Nanobody variants against an ArsR/SmtB family regulator

Our target is a metalloregulator ArsR/SmtB family transcription factor from Pseudomonadota.

Here is its sequence: MNASDKLTELADMFHLMGDPTRLSILFACLDRARAVGELAVETGASASLVSHHLRLLRAARIVRAERRGRQIFYCAADAHIRDVLRDMVAHAGEPQVTVHDNSRPPAKPRRTRRKDVA

And here is our starting nanobody: QLQLVESGGGLVQAGGSMRLSCAASGSVRNYLMGWHRQAPGKQRELVAAILIAFTYYDDSVKGRFTISRDNTKNTVYLQMNSLKVEDTAVYYCARDRFSRRRYSYWGQGTQVTVSS

Predicted complex (target, then binder):
């Protein structure tokens, strides 16, 4: 096995998924297959842009296509793709202990009425 | 700064249903939105999350709870069915940035109490 070739293949897959629009399309069809029109609604992108990105994702075997009558539906290529993305969402949603708390407005600098200058 | 306000909590009998709402002062589109809960003396835990059309559920609520979002109203919902006493907790809405972690935004929480 050529480990360098496999690392390159993996890196290319992550690079493709790292685009915000392609990632949005992936999350729009991760749980169930959806047609281009539905994906366009879910992502807020045009149908033509969605179709373009789906072609790239399908070529990289990140999504697969399934014909249902006159329509084509898209979903994750397999359970491995779905599970990785599911686990990333679960990880991102875990509570954080050491993160700066931004749930309050930034405090304005407090001017003490007393100047403690020497 | 984003403000999140939860509503819809209260007292409900076991087996009952309740819908929580989280009104955001800014966009919820393209953000990882989540519902967390904290029972007394317990750690806060993720209950459900939504990103675009993808939904995640903790195993303890799968099949009973449904997270959804209305991007035009900047509101996230948690529909809770077949409630159990162990679902009693303060429920918090949260927004995280999926691709770049900097800060989490939290609401004040809404109490859900399930009586037997």
């Amino acid at each position: 096995m050529n480990a360098s070739d496999k690392l390159t293949e993996l890196a290319d897959m992550f690079h493709l998924m790292g685009d915000p629009t392609r990632l949005s399309i992936l999350f729009a069809c991760l749980d169930r297959a959806r047609a281009v029109g539905e994906l366009a609604v879910e992502t807020g992108a045009s149908a033509s842009l969605v179709s373009h990105h789906l072609r790239l994702l399908r070529a990289a075997r990140i999504v697969r296509a399934e014909r249902r009558g006159r329509q084509i539906f898209y979903c994750a290529a397999d359970a491995h793709i779905r599970d990785v993305l599911r686990d990333m969402v679960a990880h991102a949603g875990e509570p954080q202990v050491t993160v700066h708390d931004n749930s309050r407005p930034p405090a304005k600098p407090r001017r003490t009425r007393r100047k403690d200058v020497a | 700064q984003l403000q999140l306000v939860e509503s819809g909590g209260g007292l409900v009998q076991a087996g009952g249903s309740m819908r929580l709402s989280c009104a955001a002062s800014g966009s919820v589109r393209n953000y990882l939105m989540g519902w967390h809960r904290q029972a007394p003396g317990k750690q806060r835990e993720l209950v459900a999350a939504i990103l675009i059309a993808f939904t995640y559920y903790d195993d303890s609520v799968k099949g009973r709870f449904t997270i959804s979002r209305d991007n035009t109203k900047n509101t996230v919902y948690l529909q809770m069915n077949s409630l159990k006493v162990e679902d009693t907790a303060v429920y918090y809405c949260a927004r995280d940035r999926f691709s770049r972690r900097r800060y989490s935004y939290w609401g004040q929480g809404t109490q859900v109490t399930v009586s037997s």

All the structures and binding outcomes we discuss are computed predictions, not measurements.

We begin with F54I, in the binder's CDR2 loop. F54 rests against target residues F27, L30, D31, R86 and V89, and its backbone hydrogen-bonds to that of F27. The mutation is predicted to weaken binding greatly. No reliable complex emerges, perhaps because isoleucine cannot cover the surface that a flat ring does.

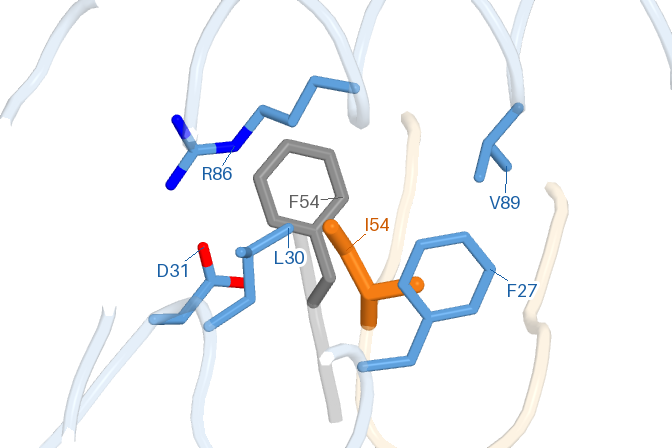
F54I beside target F27, L30, D31, R86 and V89, with the old side chain gray, the new one orange and target residues blue. In every panel, a dashed line is a polar contact in that particular model; the text goes by what most predictions agree on, which may be fewer bonds.

In CDR1, L32W replaces a leucine that leans on the target's A92. Predicted binding is far weaker than for the starting design. The nanobody's placement becomes uncertain, and we can suspect that tryptophan is too bulky to fit against this helix.

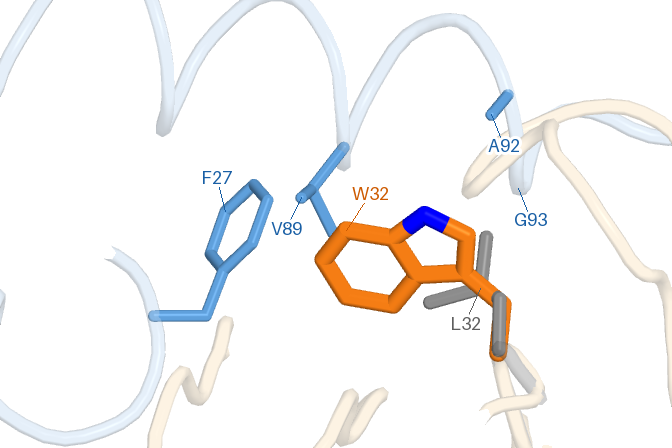
L32W laid onto the earlier pose, with target F27, V89, A92 and G93.

F54V swaps the ring lying between target F27 and V89 for a small, branched side chain. This is predicted to weaken binding severely. We have no trustworthy structure to inspect, but together with isoleucine, it suggests that being hydrophobic is not enough here.

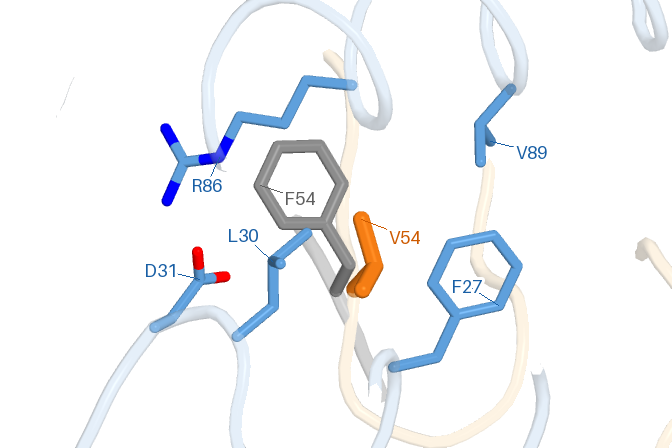
F54V among target F27, L30, D31, R86 and V89.

Y57F removes the hydroxyl from a CDR2 tyrosine that only grazes the target's R86. Predicted binding is essentially unchanged, so we keep the starting design. The pose shifts, yet phenylalanine grazes R86 too, and the hydroxyl probably contributes little.

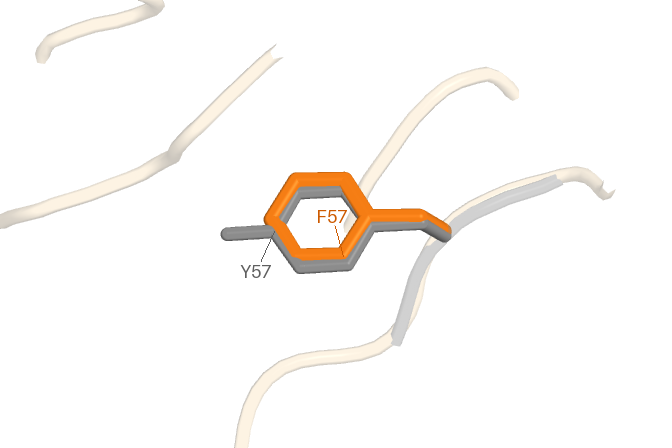
Y57F, with the old binder laid onto the new pose and no target residue close enough to draw.

Now take A53Y, where the binder's alanine sits against target A28 and E42. The mutation is predicted to weaken binding sharply, leaving no dependable pose. A spot that suits a methyl group likely has no room for a tyrosine ring.

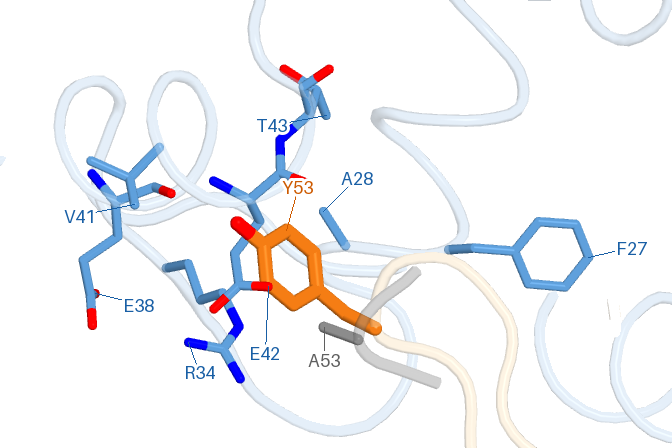
A53Y laid onto the earlier pose, near target F27, A28, R34 and E42.

Y56E puts glutamate in place of a tyrosine that lies on target R86 and A90. Predicted binding weakens drastically, and the complex is no longer well defined. You might expect a salt bridge to R86, but the aromatic surface seems to matter more than an opposite charge.

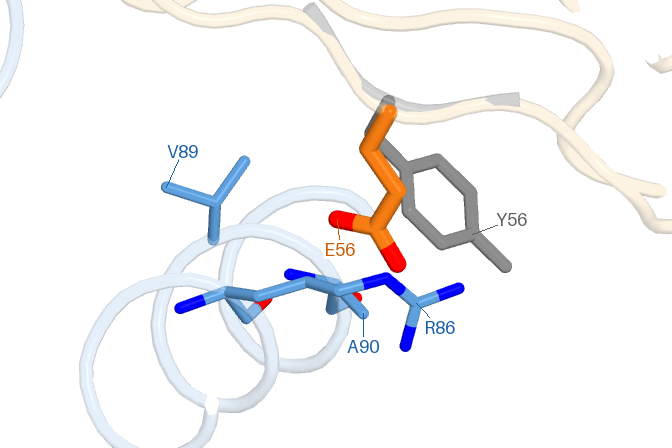
Y56E laid onto the earlier pose, with target R86, V89 and A90.

With F54M, a long, flexible side chain replaces the ring that touches target F27, L30, D31, R86 and V89. This is predicted to weaken binding greatly. Again there is no credible pose, which hints that the patch needs a rigid aromatic shape.

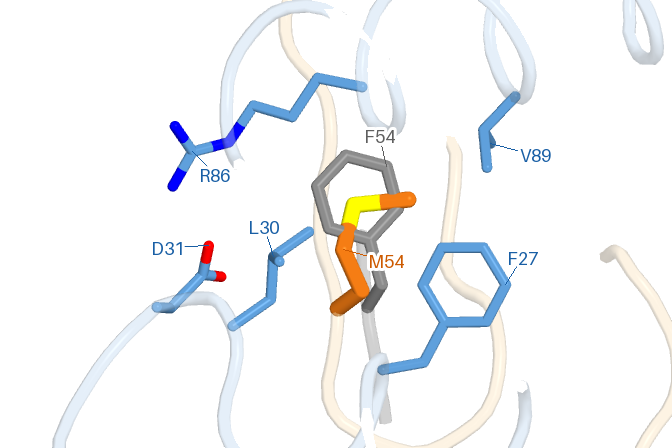
F54M surrounded by target F27, L30, D31, R86 and V89.

In CDR1, N30T changes an asparagine that just brushes the target's S24. It is predicted to strengthen binding, and this variant becomes the best design so far. Threonine itself makes no stable contact. As the pose shifts, binder Y56 gains target V89, while binder L32 and H36 lose their packing on target A92 and P95, respectively. That exchange does not clearly explain the gain.

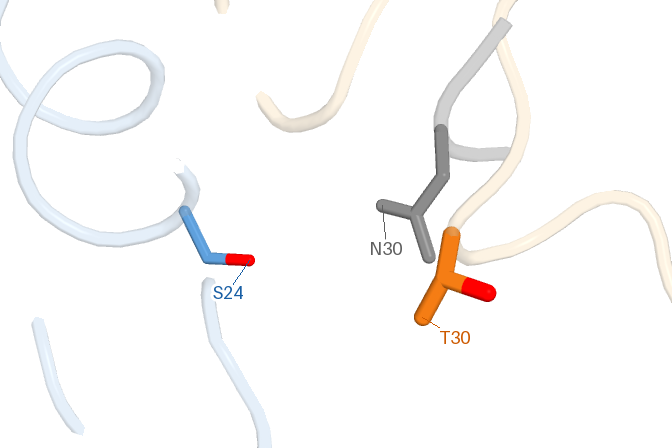
N30T near target S24.

On that background, S104D adds a negative charge at a CDR3 serine with no lasting target contact. Predicted binding is much weaker. Aspartate finds no partner either, but the nanobody moves. Its L32 regains target A92, its Y56 loses target R86 and V89, and its K62 leaves the like-charged R86. The lost tyrosine packing may outweigh the rest.

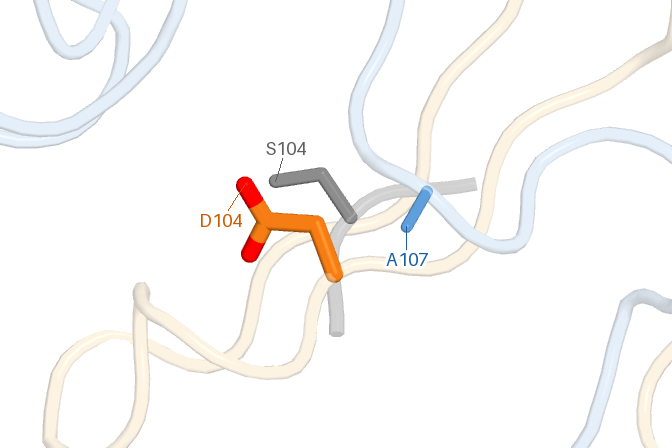
S104D with target A107.

F54Y adds a hydroxyl to the ring nestled against target F27 and its neighbours. The mutation is predicted to weaken binding. Tyrosine keeps the same partners and the backbone hydrogen bond, but in the shifted pose binder Y56 loses target R86 and V89, and binder K62 moves away from R86. Accommodating the hydroxyl may disturb the adjacent packing.

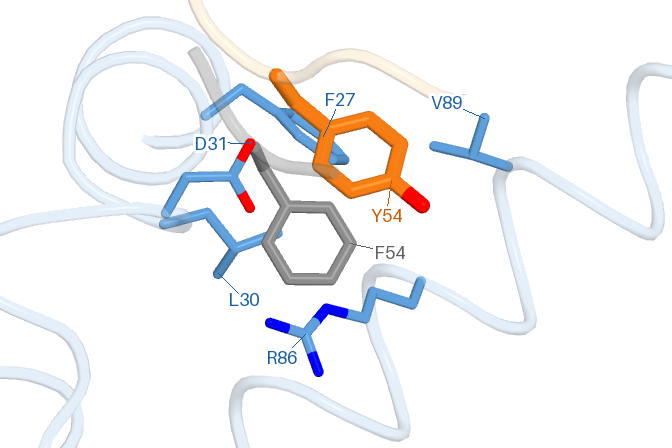
F54Y against target F27, L30, D31, R86 and V89.

R100G strips the side chain from a CDR3 arginine that has no persistent target contact. Predicted binding weakens. Glycine stays out of contact as the pose changes. Binder R29 now hydrogen-bonds to the target's E42 backbone and binder L32 meets target A92, but binder Y56 and F98 both lose target V89. Perhaps glycine loosens the loop that positions F98.

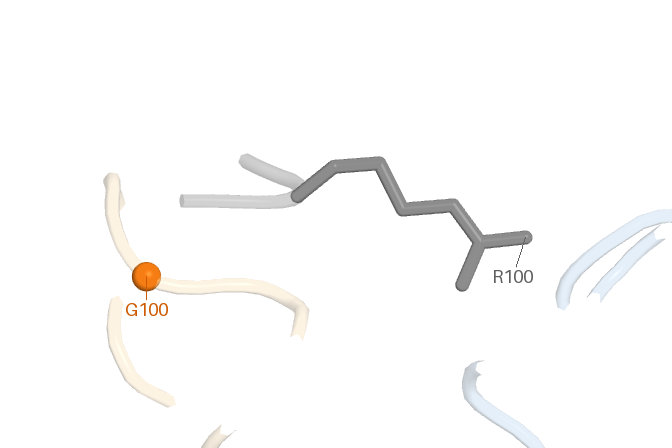
R100G, with the old binder laid onto the new pose and no target residue near enough to show.

R29Q alters a CDR1 arginine that hydrogen-bonds to the backbone of target V41 in the best design so far. Predicted binding holds about level, and we retain arginine. The pose shifts and glutamine makes no regular contact, so that hydrogen bond appears dispensable.

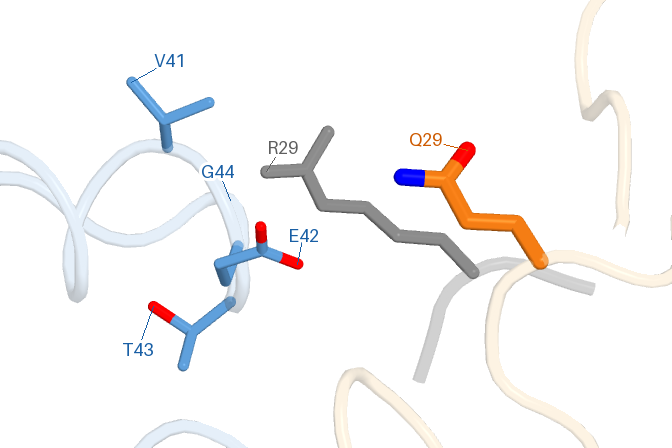
R29Q beside target V41, E42, T43 and G44.

L32N places a polar amide where leucine now lightly touches target V89 and A92. It is predicted to weaken binding severely, with no convincing bound arrangement. Those light contacts hardly explain so large an effect, though alongside tryptophan it suggests a need for a medium-sized nonpolar residue.

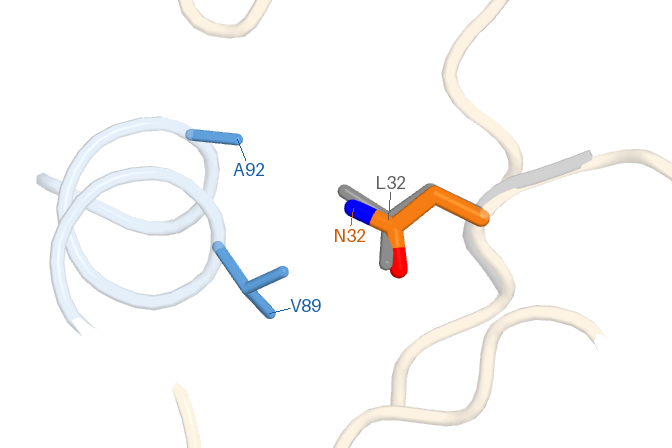
L32N laid onto the earlier pose, with target V89 and A92.

L51I moves the branch point of a CDR2 side chain that presses on target F27. The mutation is predicted to strengthen binding, and N30T/L51I is now the best design so far. Isoleucine keeps the F27 contact, and the adjusted pose brings binder L32 against target V89. The new shape plausibly lets these hydrophobic surfaces fit more closely.

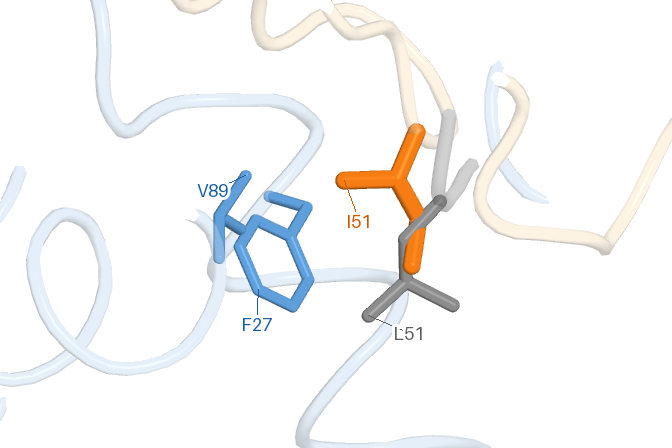
L51I with target F27 and V89.

In CDR3, D96L replaces an aspartate that skims the target's A92. Predicted binding strengthens, so we carry this mutation forward too. Leucine only brushes target A92 and G93, but the pose shifts and the binder's framework residue H36 gains a hydrogen bond to the G93 backbone. That bond may help, as may removing a charge beside an uncharged stretch of helix.

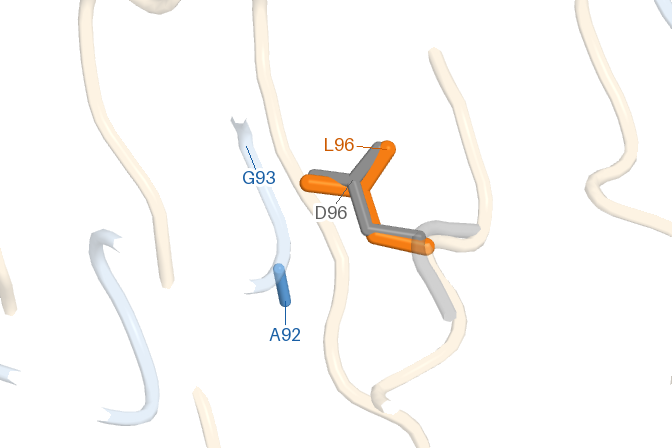
D96L near target A92 and G93, with the old binder laid onto the new pose.

I51E introduces a carboxylate where isoleucine contacts target F27. This is predicted to weaken binding greatly. The nanobody cannot be placed reliably, probably because burying a negative charge against a phenyl ring is costly.

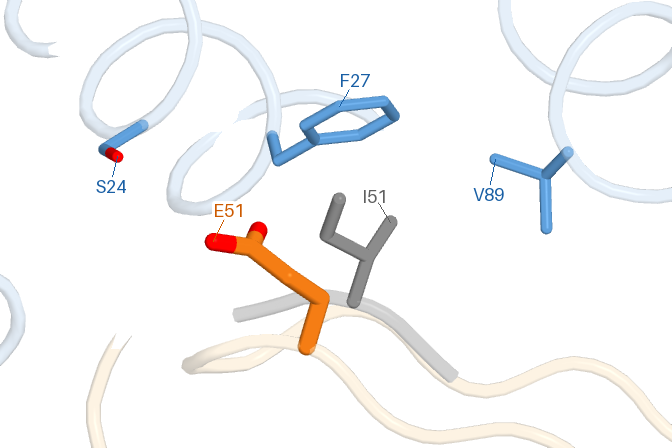
I51E among target S24, F27 and V89.

T30N restores asparagine in place of a threonine with no consistent target contact. Predicted binding stays about the same, and threonine remains. In the shifted pose, asparagine grazes target E42 and T43, and binder K62 draws away from target R86. The earlier benefit of threonine may therefore depend on the surrounding sequence.

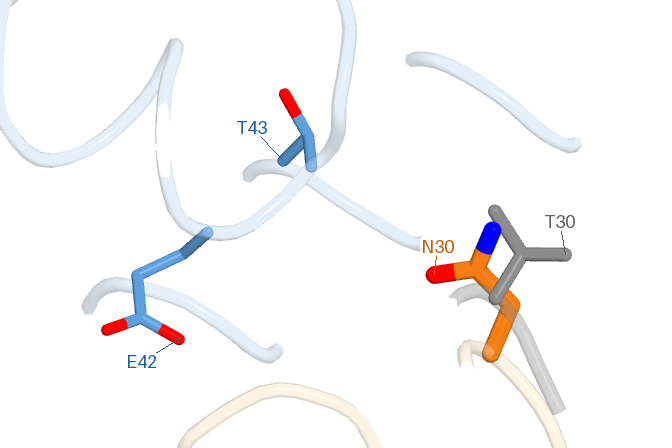
T30N beside target E42 and T43.

The best design overall is N30T/L51I/D96L, which is predicted to bind far more strongly than the start, with a confidently modelled interface.

Here is its sequence: QLQLVESGGGLVQAGGSMRLSCAASGSVRTYLMGWHRQAPGKQRELVAAIIIAFTYYDDSVKGRFTISRDNTKNTVYLQMNSLKVEDTAVYYCARLRFSRRRYSYWGQGTQVTVSS

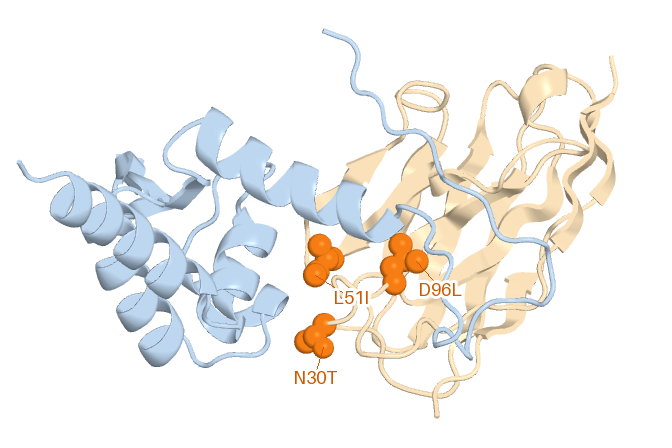
The whole final complex, with the target pale blue, the binder pale orange and side chains that differ from the start as orange spheres.

So what does this target want? The predictions favor an interface carried by CDR2, with phenylalanine at binder position 54 covering target F27, L30, D31, R86 and V89. Around it they favor isoleucine at 51, a small residue at 53 and tyrosine at 56. Binder I52, which lies on the helix bearing target F27, and binder T55, whose backbone hydrogen-bonds to target D31, also take part, though neither is varied here.

Along the target's helix from M88 to G93, the predictions favor nonpolar company from binder L32, L96 and F98, supported by framework residues H36 and L46. Binder positions 29 and 57 tolerate the mutations tried, and the preference at 30 seems conditional.

They disfavor a nonaromatic residue or an added hydroxyl at binder position 54, large rings at 32 and 53, asparagine at 32, and negative charge at 51 or 56. They also argue against glycine at 100 and aspartate at 104, a reminder that residues with no steady contact of their own can still change how a nanobody sits.